# Designing a minibinder against a family I36 peptidase inhibitor

The binder covers a patch of strands and loops on a family I36 peptidase inhibitor from an unclassified Actinomadura. This surface offers exposed strand backbone, a tyrosine ring and side chains of both charges.

Target sequence: MGSTRHRVTRATMVGAIATGILVAAGPVAQAAPVLKDPPCNRGEVCLYRSNQLLTKIPPVRPGECKSVNRSYDYIRNLSDVSQRAWSGNYCEGASTLVIPGQSTYVNFKWSVGGWP

Starting binder, 85 residues: MSDLEKVRKILEEVAKGEVKIEVDEENGIFTLRLPTAEERRRKAKEAFDKLGEEYGENVEMLWYADGTAEITVFAKDEDIYVLFI

Folding the sequences together gives this model.
Amino acid sequence: MGSTRHRVTRATMVGAIATGILVAAGPVAQAAPVLKDPPCNRGEVCLYRSNQLLTKIPPVRPGECKSVNRSYDYIRNLSDVSQRAWSGNYCEGASTLVIPGQSTYVNFKWSVGGWP
Amino acid sequence: MSDLEKVRKILEEVAKGEVKIEVDEENGIFTLRLPTAEERRRKAKEAFDKLGEEYGENVEMLWYADGTAEITVFAKDEDIYVLFI
Repeated sequence: MGSTRHRVTRATMVGAIATGILVAAGPVAQAAPVLKDPPCNRGEVCLYRSNQLLTKIPPVRPGECKSVNRSYDYIRNLSDVSQRAWSGNYCEGASTLVIPGQSTYVNFKWSVGGWP
Repeated sequence: MSDLEKVRKILEEVAKGEVKIEVDEENGIFTLRLPTAEERRRKAKEAFDKLGEEYGENVEMLWYADGTAEITVFAKDEDIYVLFI
């Protein structure tokens, strides 16, 4: 968990340079989106909709809430603190914990809150 | 109509004559002072929703534990801030 696996650790399919020779040349189709040259910097929390960056913010502190007016479906937590992705605005409804270094698809969330 | 005036009119609907809207036109800052966190949250939610109707994706809100809220409107020529304190 302390390696690069949290960012983008999936085995790359780029090894297709030796296509047809590599036994492990698997399908390039992954469930996760392909994020070209992600704009998210270290120490930031970045929210995406349909592979487009919506906003990037410093991590939200405990008791704080950042609401957006367009739902996000992917969150990258490149900060050192845990975040919560909330289904409603104002950090209401169901939440998903996003630990430091984690990037994950979420089911159209509307706010980000700090841990706890 | 200017974005400052649009925002002011929306905030007047939110305030409903119940709270004074302090305006710093030079810096694009509106301030509403409310006595409790619950009232701040309620008015901030209403303002965020109404500003979102006008500005779409160009509105964000940061909400503090004490109910203080900062709404940012990314208007064409300037950013406009609405503070609930």

The binder's third strand pairs with the backbone of target Cys65 and Ser67, its second helix lies against target Tyr90, and the loop between them meets target Asn69 and Arg70. All structures and binding outcomes here are computed, not measured. Each mutant is built from and compared with the reference, the best design so far.

## F48T and E57D

With F48T and E57D engineered into the binder, the target is predicted to find it a looser partner. In the reference, helix residue Phe48 rests against target Ser67, Val68, Asn69 and Tyr90, while loop residue Glu57 forms a salt bridge with target Arg70. The mutant cannot be placed reliably, and this pair alone cannot apportion the blame.

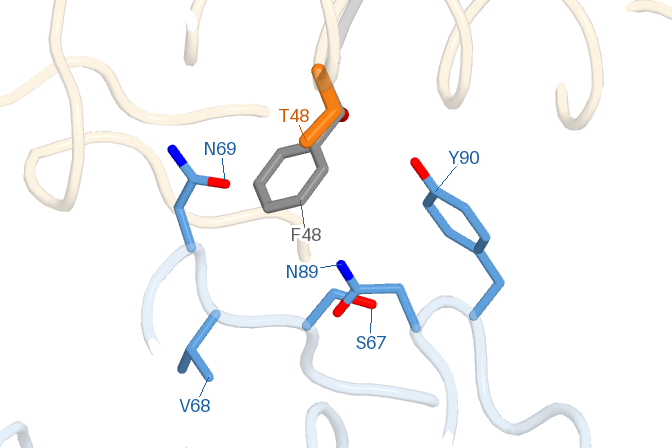
F48T overlaid on the reference pose, with the old side chain gray, the new one orange, and target Ser67, Val68, Asn69, Asn89 and Tyr90 blue. Only one of the repeated predictions is pictured each time, with dashes for its possible hydrogen bonds; some don't hold up in repeat predictions, and the text doesn't count them.

## E57D

In the E57D mutant, the predicted interaction is weakened, and its geometry is uncertain. Aspartate keeps the charge but is one methylene shorter, suggesting that binder position 57 needs reach to pair with target Arg70.

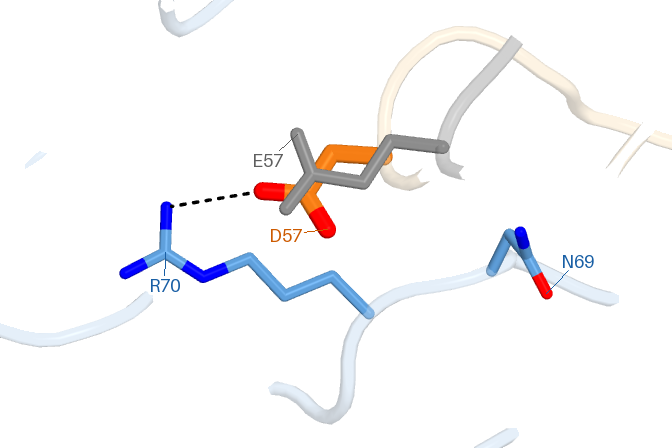
E57D beside target Asn69 and Arg70.

## G28A

The G28A mutant's modelled grip is tighter than before, and it becomes the reference. Neither residue at this second-strand position holds a target contact, and binder Trp63 stops packing against target Cys65, so the contacts do not explain the gain.

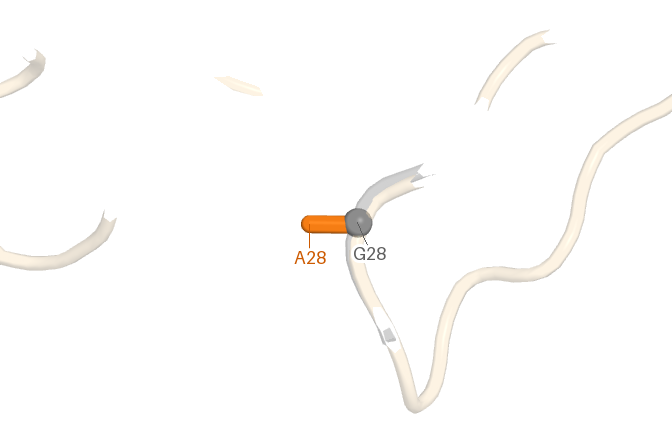
G28A, with the old binder laid onto the new pose and no target residue nearby.

## W63M

The W63M mutant's predicted engagement intensifies, and the replacement is kept. Methionine preserves this third-strand position's backbone hydrogen bond to target Cys65 but gives up tryptophan's contact with target Tyr90. A slimmer, flexible side chain may fit more easily, although no new contact shows this.

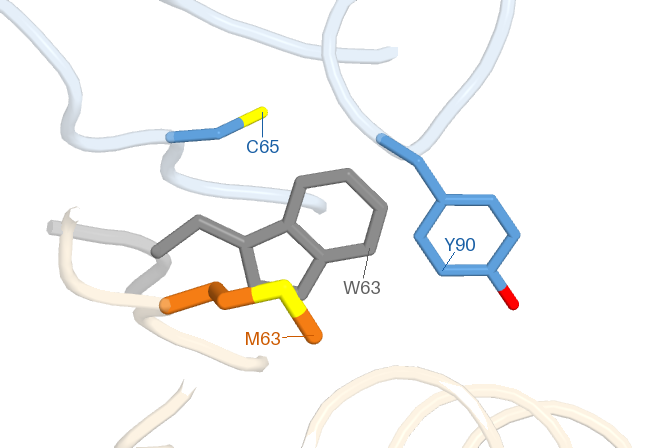
W63M beside target Cys65 and Tyr90.

## E57T and E78Q

What E57T and E78Q do to predicted binding is weaken it greatly. No dependable complex emerges. Short, neutral threonine cannot reproduce the salt bridge to target Arg70, whereas binder loop residue Glu78 has no stable contact to lose. E57T is thus the likelier cause, though it is not isolated.

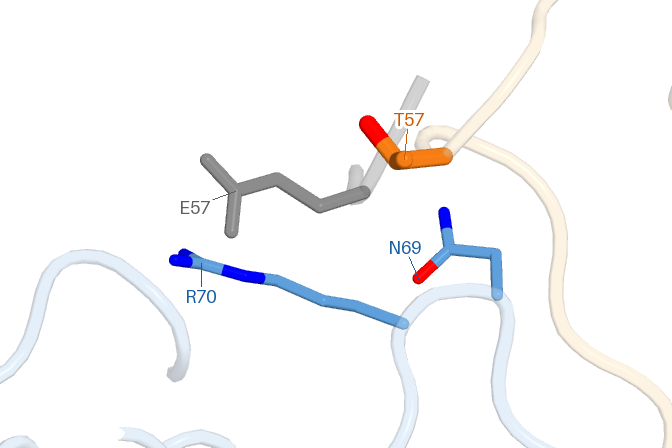
E57T beside target Asn69 and Arg70.

## E57N

If E57N is introduced, the target is expected to find the binder a looser partner. The binder shifts, and asparagine still touches target Arg70 but forms no salt bridge. Together with E57D, this suggests that glutamate supplies both the charge and the length needed.

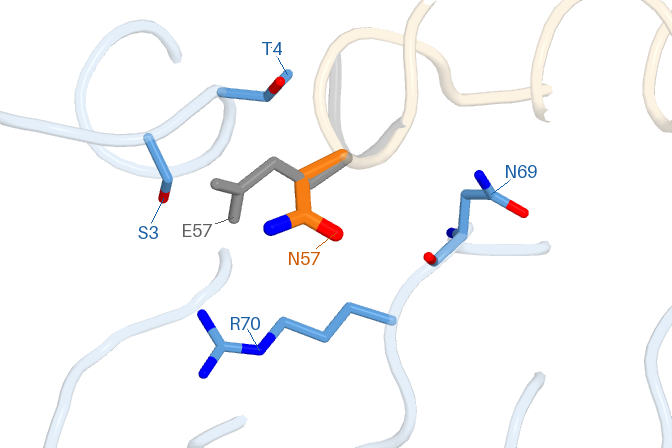
E57N, with the old binder laid onto the new pose, near target Ser3, Thr4, Asn69 and Arg70.

## F48L

In the F48L mutant, the computed interaction is greatly weakened, with no reliable placement. Leucine is hydrophobic too, but probably cannot match the broad, flat ring that spans target Ser67, Val68, Asn69 and Tyr90.

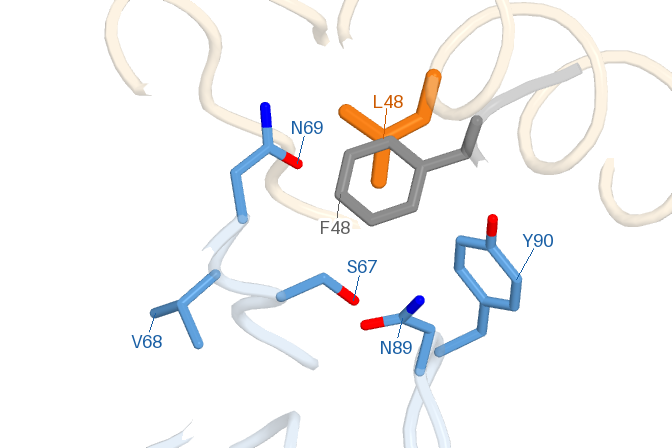
F48L among target Ser67, Val68, Asn69, Asn89 and Tyr90.

## G56Q

The G56Q mutant's predicted grip is about as tight as before, so the reference stays. The loop's hydrogen bond to target Asn69 uses the binder's backbone and survives. The pose shifts and binder Glu57 loses its salt bridge to target Arg70; the contacts do not explain why that loss is tolerated here.

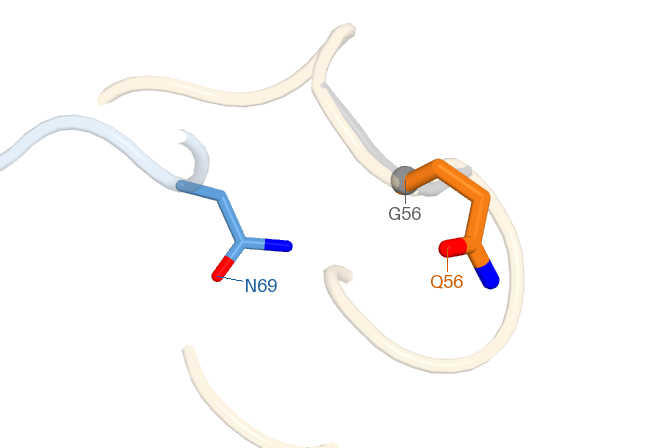
G56Q near target Asn69, with the old binder laid onto the new pose.

## K45F and E60Y

With K45F and E60Y, modelled engagement fades sharply, leaving no trustworthy pose. In the reference, helix residue Lys45 touches target Tyr90 and pairs with target Glu92, while strand residue Glu60 hydrogen-bonds to target Thr55 and pairs with target Lys66. Neutral aromatics can form neither salt bridge, a plausible cause, but each replacement's share is unknown.

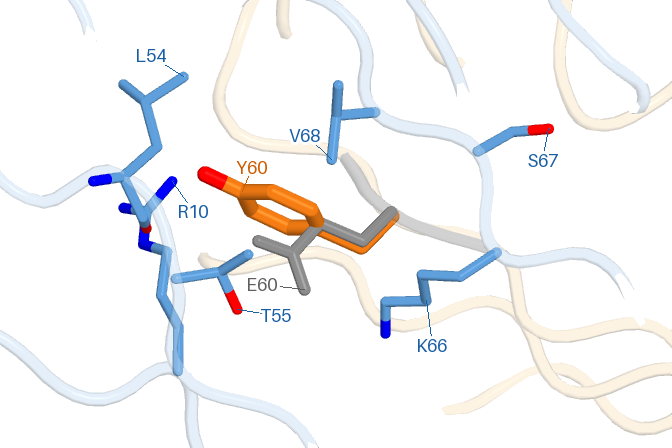
E60Y overlaid on the reference pose, near target residues including Thr55, Lys66 and Val68.

## A65D

What A65D does to computed binding is weaken it severely. Binder loop residue Ala65 sits against target Gly63 and shares a backbone hydrogen bond with it; the mutant's position is unresolved. A carboxylate may be unwelcome so near the target's backbone and its Glu64.

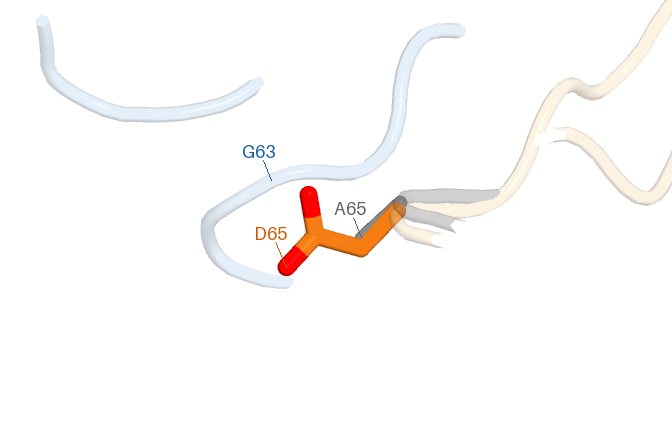
A65D beside target Gly63.

## E38S and D49E

With E38S and D49E built in, the target is predicted to find a tighter partner, and both helix replacements carry forward. Binder position 38 has no lasting target contact either way, while Glu49 retains Asp49's hydrogen bond to target Tyr90. The longer side chain may make that bond more comfortably, but neither replacement can be credited alone.

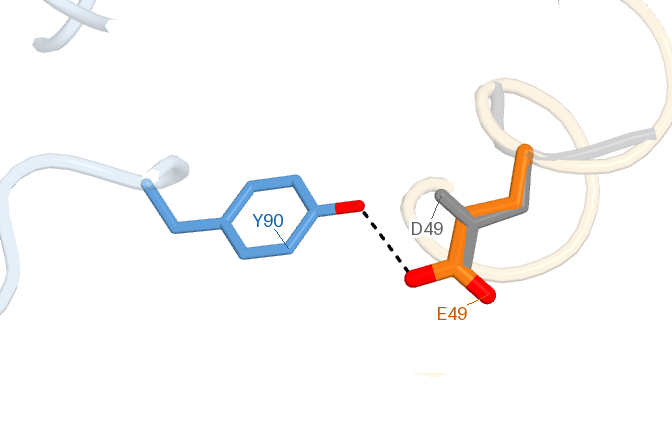
D49E near target Tyr90, with the old binder laid onto the new pose.

## F48E

In the F48E mutant, the predicted interaction is much weaker, and no clear arrangement emerges. Glutamate probably loses the ring's packing against target Val68, Tyr90 and their neighbors, while adding a charge that is costly to bury.

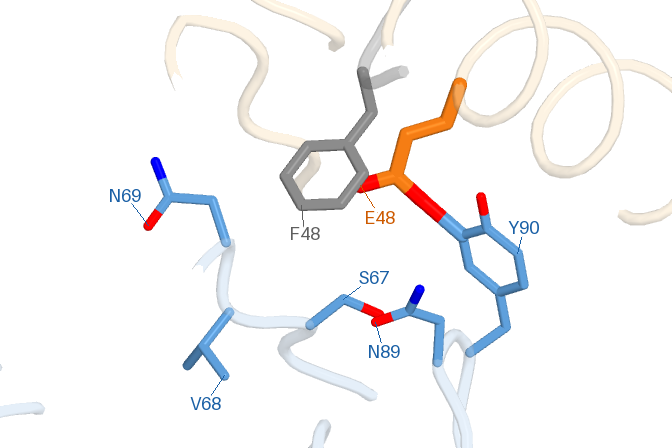
F48E among target Ser67, Val68, Asn69, Asn89 and Tyr90.

## F84E

The F84E mutant's modelled grip is essentially unchanged, and the reference stands. The binder shifts, but this fifth-strand position has no consistent target contact before or after. Compare F48E: the same chemical exchange has very different consequences depending on location.

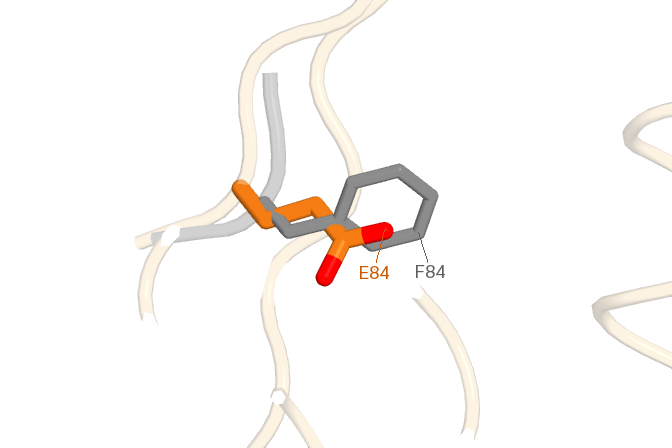
F84E, with the old binder laid onto the new pose and no target residue nearby.

## A65P

The A65P mutant's engagement is expected to intensify, making it the new reference. Proline still rests against target Gly63, although the backbone hydrogen bond disappears. Its ring restricts backbone motion and may hold the loop in a suitable shape, outweighing that loss.

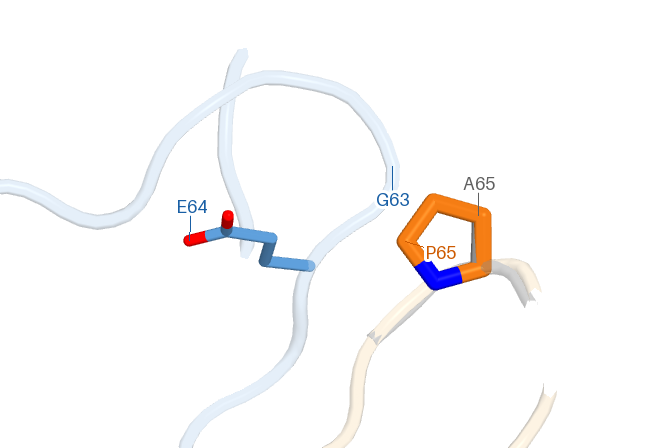
A65P near target Gly63 and Glu64, with the old binder laid onto the new pose.

## K9E

What K9E does to predicted binding is leave it about as it is, and it is not kept. The charge reversal lies in the binder's first helix, where neither side chain steadily engages the target.

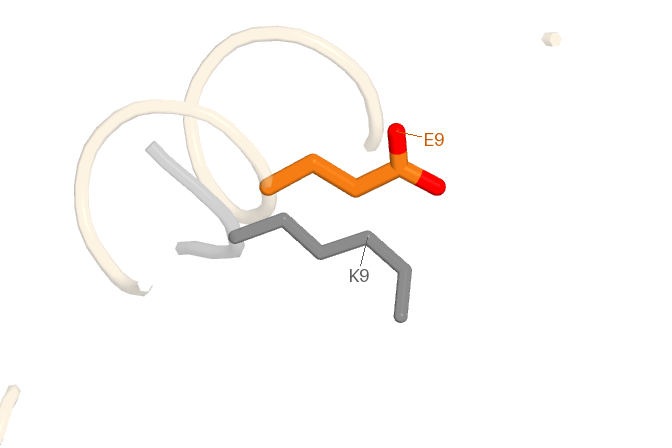
K9E, with no target residue close enough to draw.

## Y81F

If Y81F is introduced, the target is expected to find a largely unchanged partner, so the reference remains. The replacement removes a hydroxyl from the binder's fifth strand, where neither ring keeps a target contact.

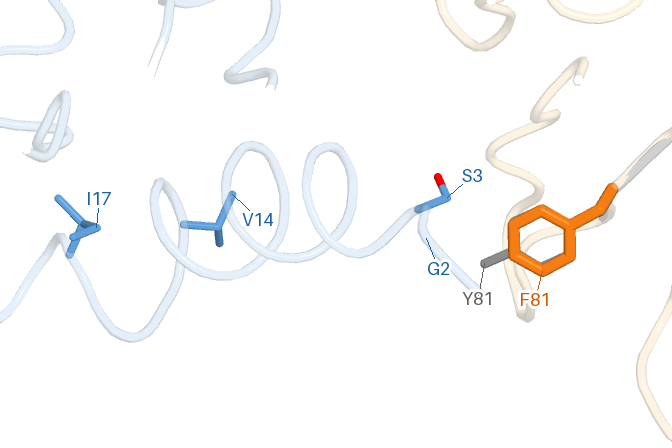
Y81F with target Gly2, Ser3, Val14 and Ile17.

## K20P and T68S

In the mutant combining K20P and T68S, the computed interaction is roughly preserved, and neither is retained. The pose moves, but these binder positions, in a loop and the fourth strand respectively, make no persistent target contact in either design.

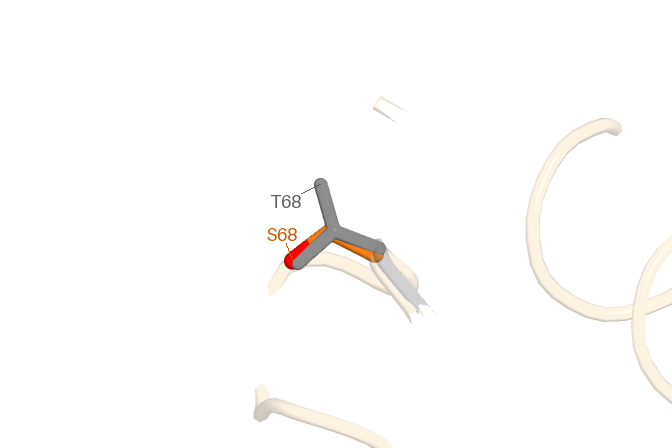
T68S, with no target residue close enough to draw.

## L62D and M63I

With L62D and M63I, the predicted grip is far looser than before. Binder Asp62 keeps leucine's contact with target Lys66 and adds a salt bridge, while Ile63 keeps the backbone bond to target Cys65. These contacts do not explain the loss. Partly burying a carboxylate or fitting a branched side chain may be costly, but the effects are not separated.

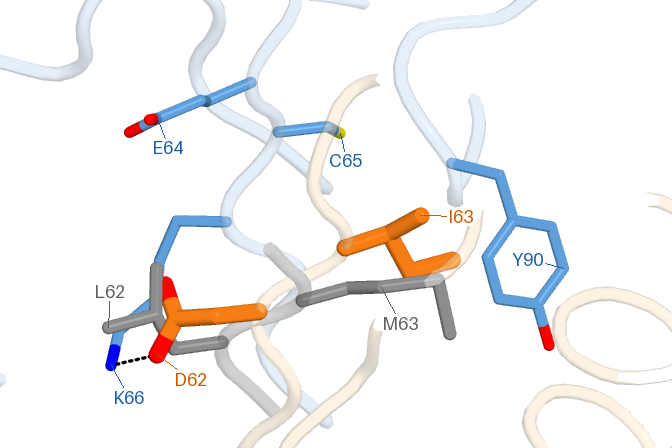
L62D and M63I near target Glu64, Cys65, Lys66 and Tyr90.

## The final design and what the target wants

The best design carries G28A, E38S, D49E, W63M and A65P. Its interface is confidently modelled, and its predicted binding is far better than the starting binder's.

Final sequence: MSDLEKVRKILEEVAKGEVKIEVDEENAIFTLRLPTASERRRKAKEAFEKLGEEYGENVEMLMYPDGTAEITVFAKDEDIYVLFI

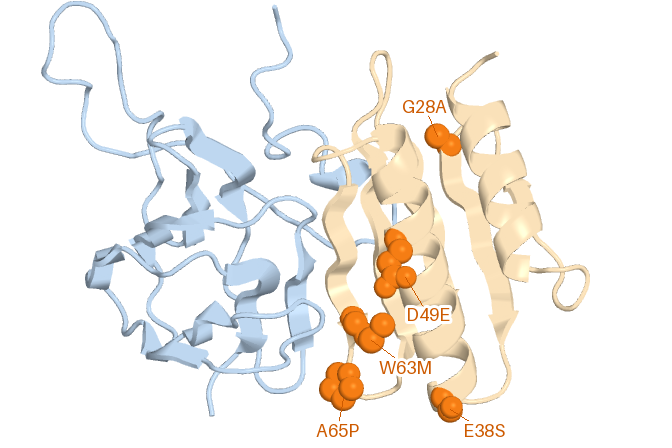
The final complex, with the target pale blue, the binder pale orange and side chains that differ from the start as orange spheres.

The predictions favor a binder strand whose Met61 and Met63 pair with the backbone of target Ser67 and Cys65, with methionine preferred to tryptophan at 63, followed by proline at 65 against target Gly63. On the helix, they favor aromatic Phe48 across target Ser67 to Asn69 and Tyr90; in the loop, a long, acidic Glu57 facing target Arg70.

The favored design also keeps Lys45 paired with target Glu92, Glu60 with target Lys66, and Glu49 hydrogen-bonded to target Tyr90, although these positions were changed only in double mutants. Away from the interface, alanine is preferred to glycine at binder position 28.

The predictions disfavor smaller or charged substitutes for binder Phe48, shorter side chains at 57, aspartate at 65, aromatics at 45 and 60 together, and L62D combined with M63I, despite its extra salt bridge.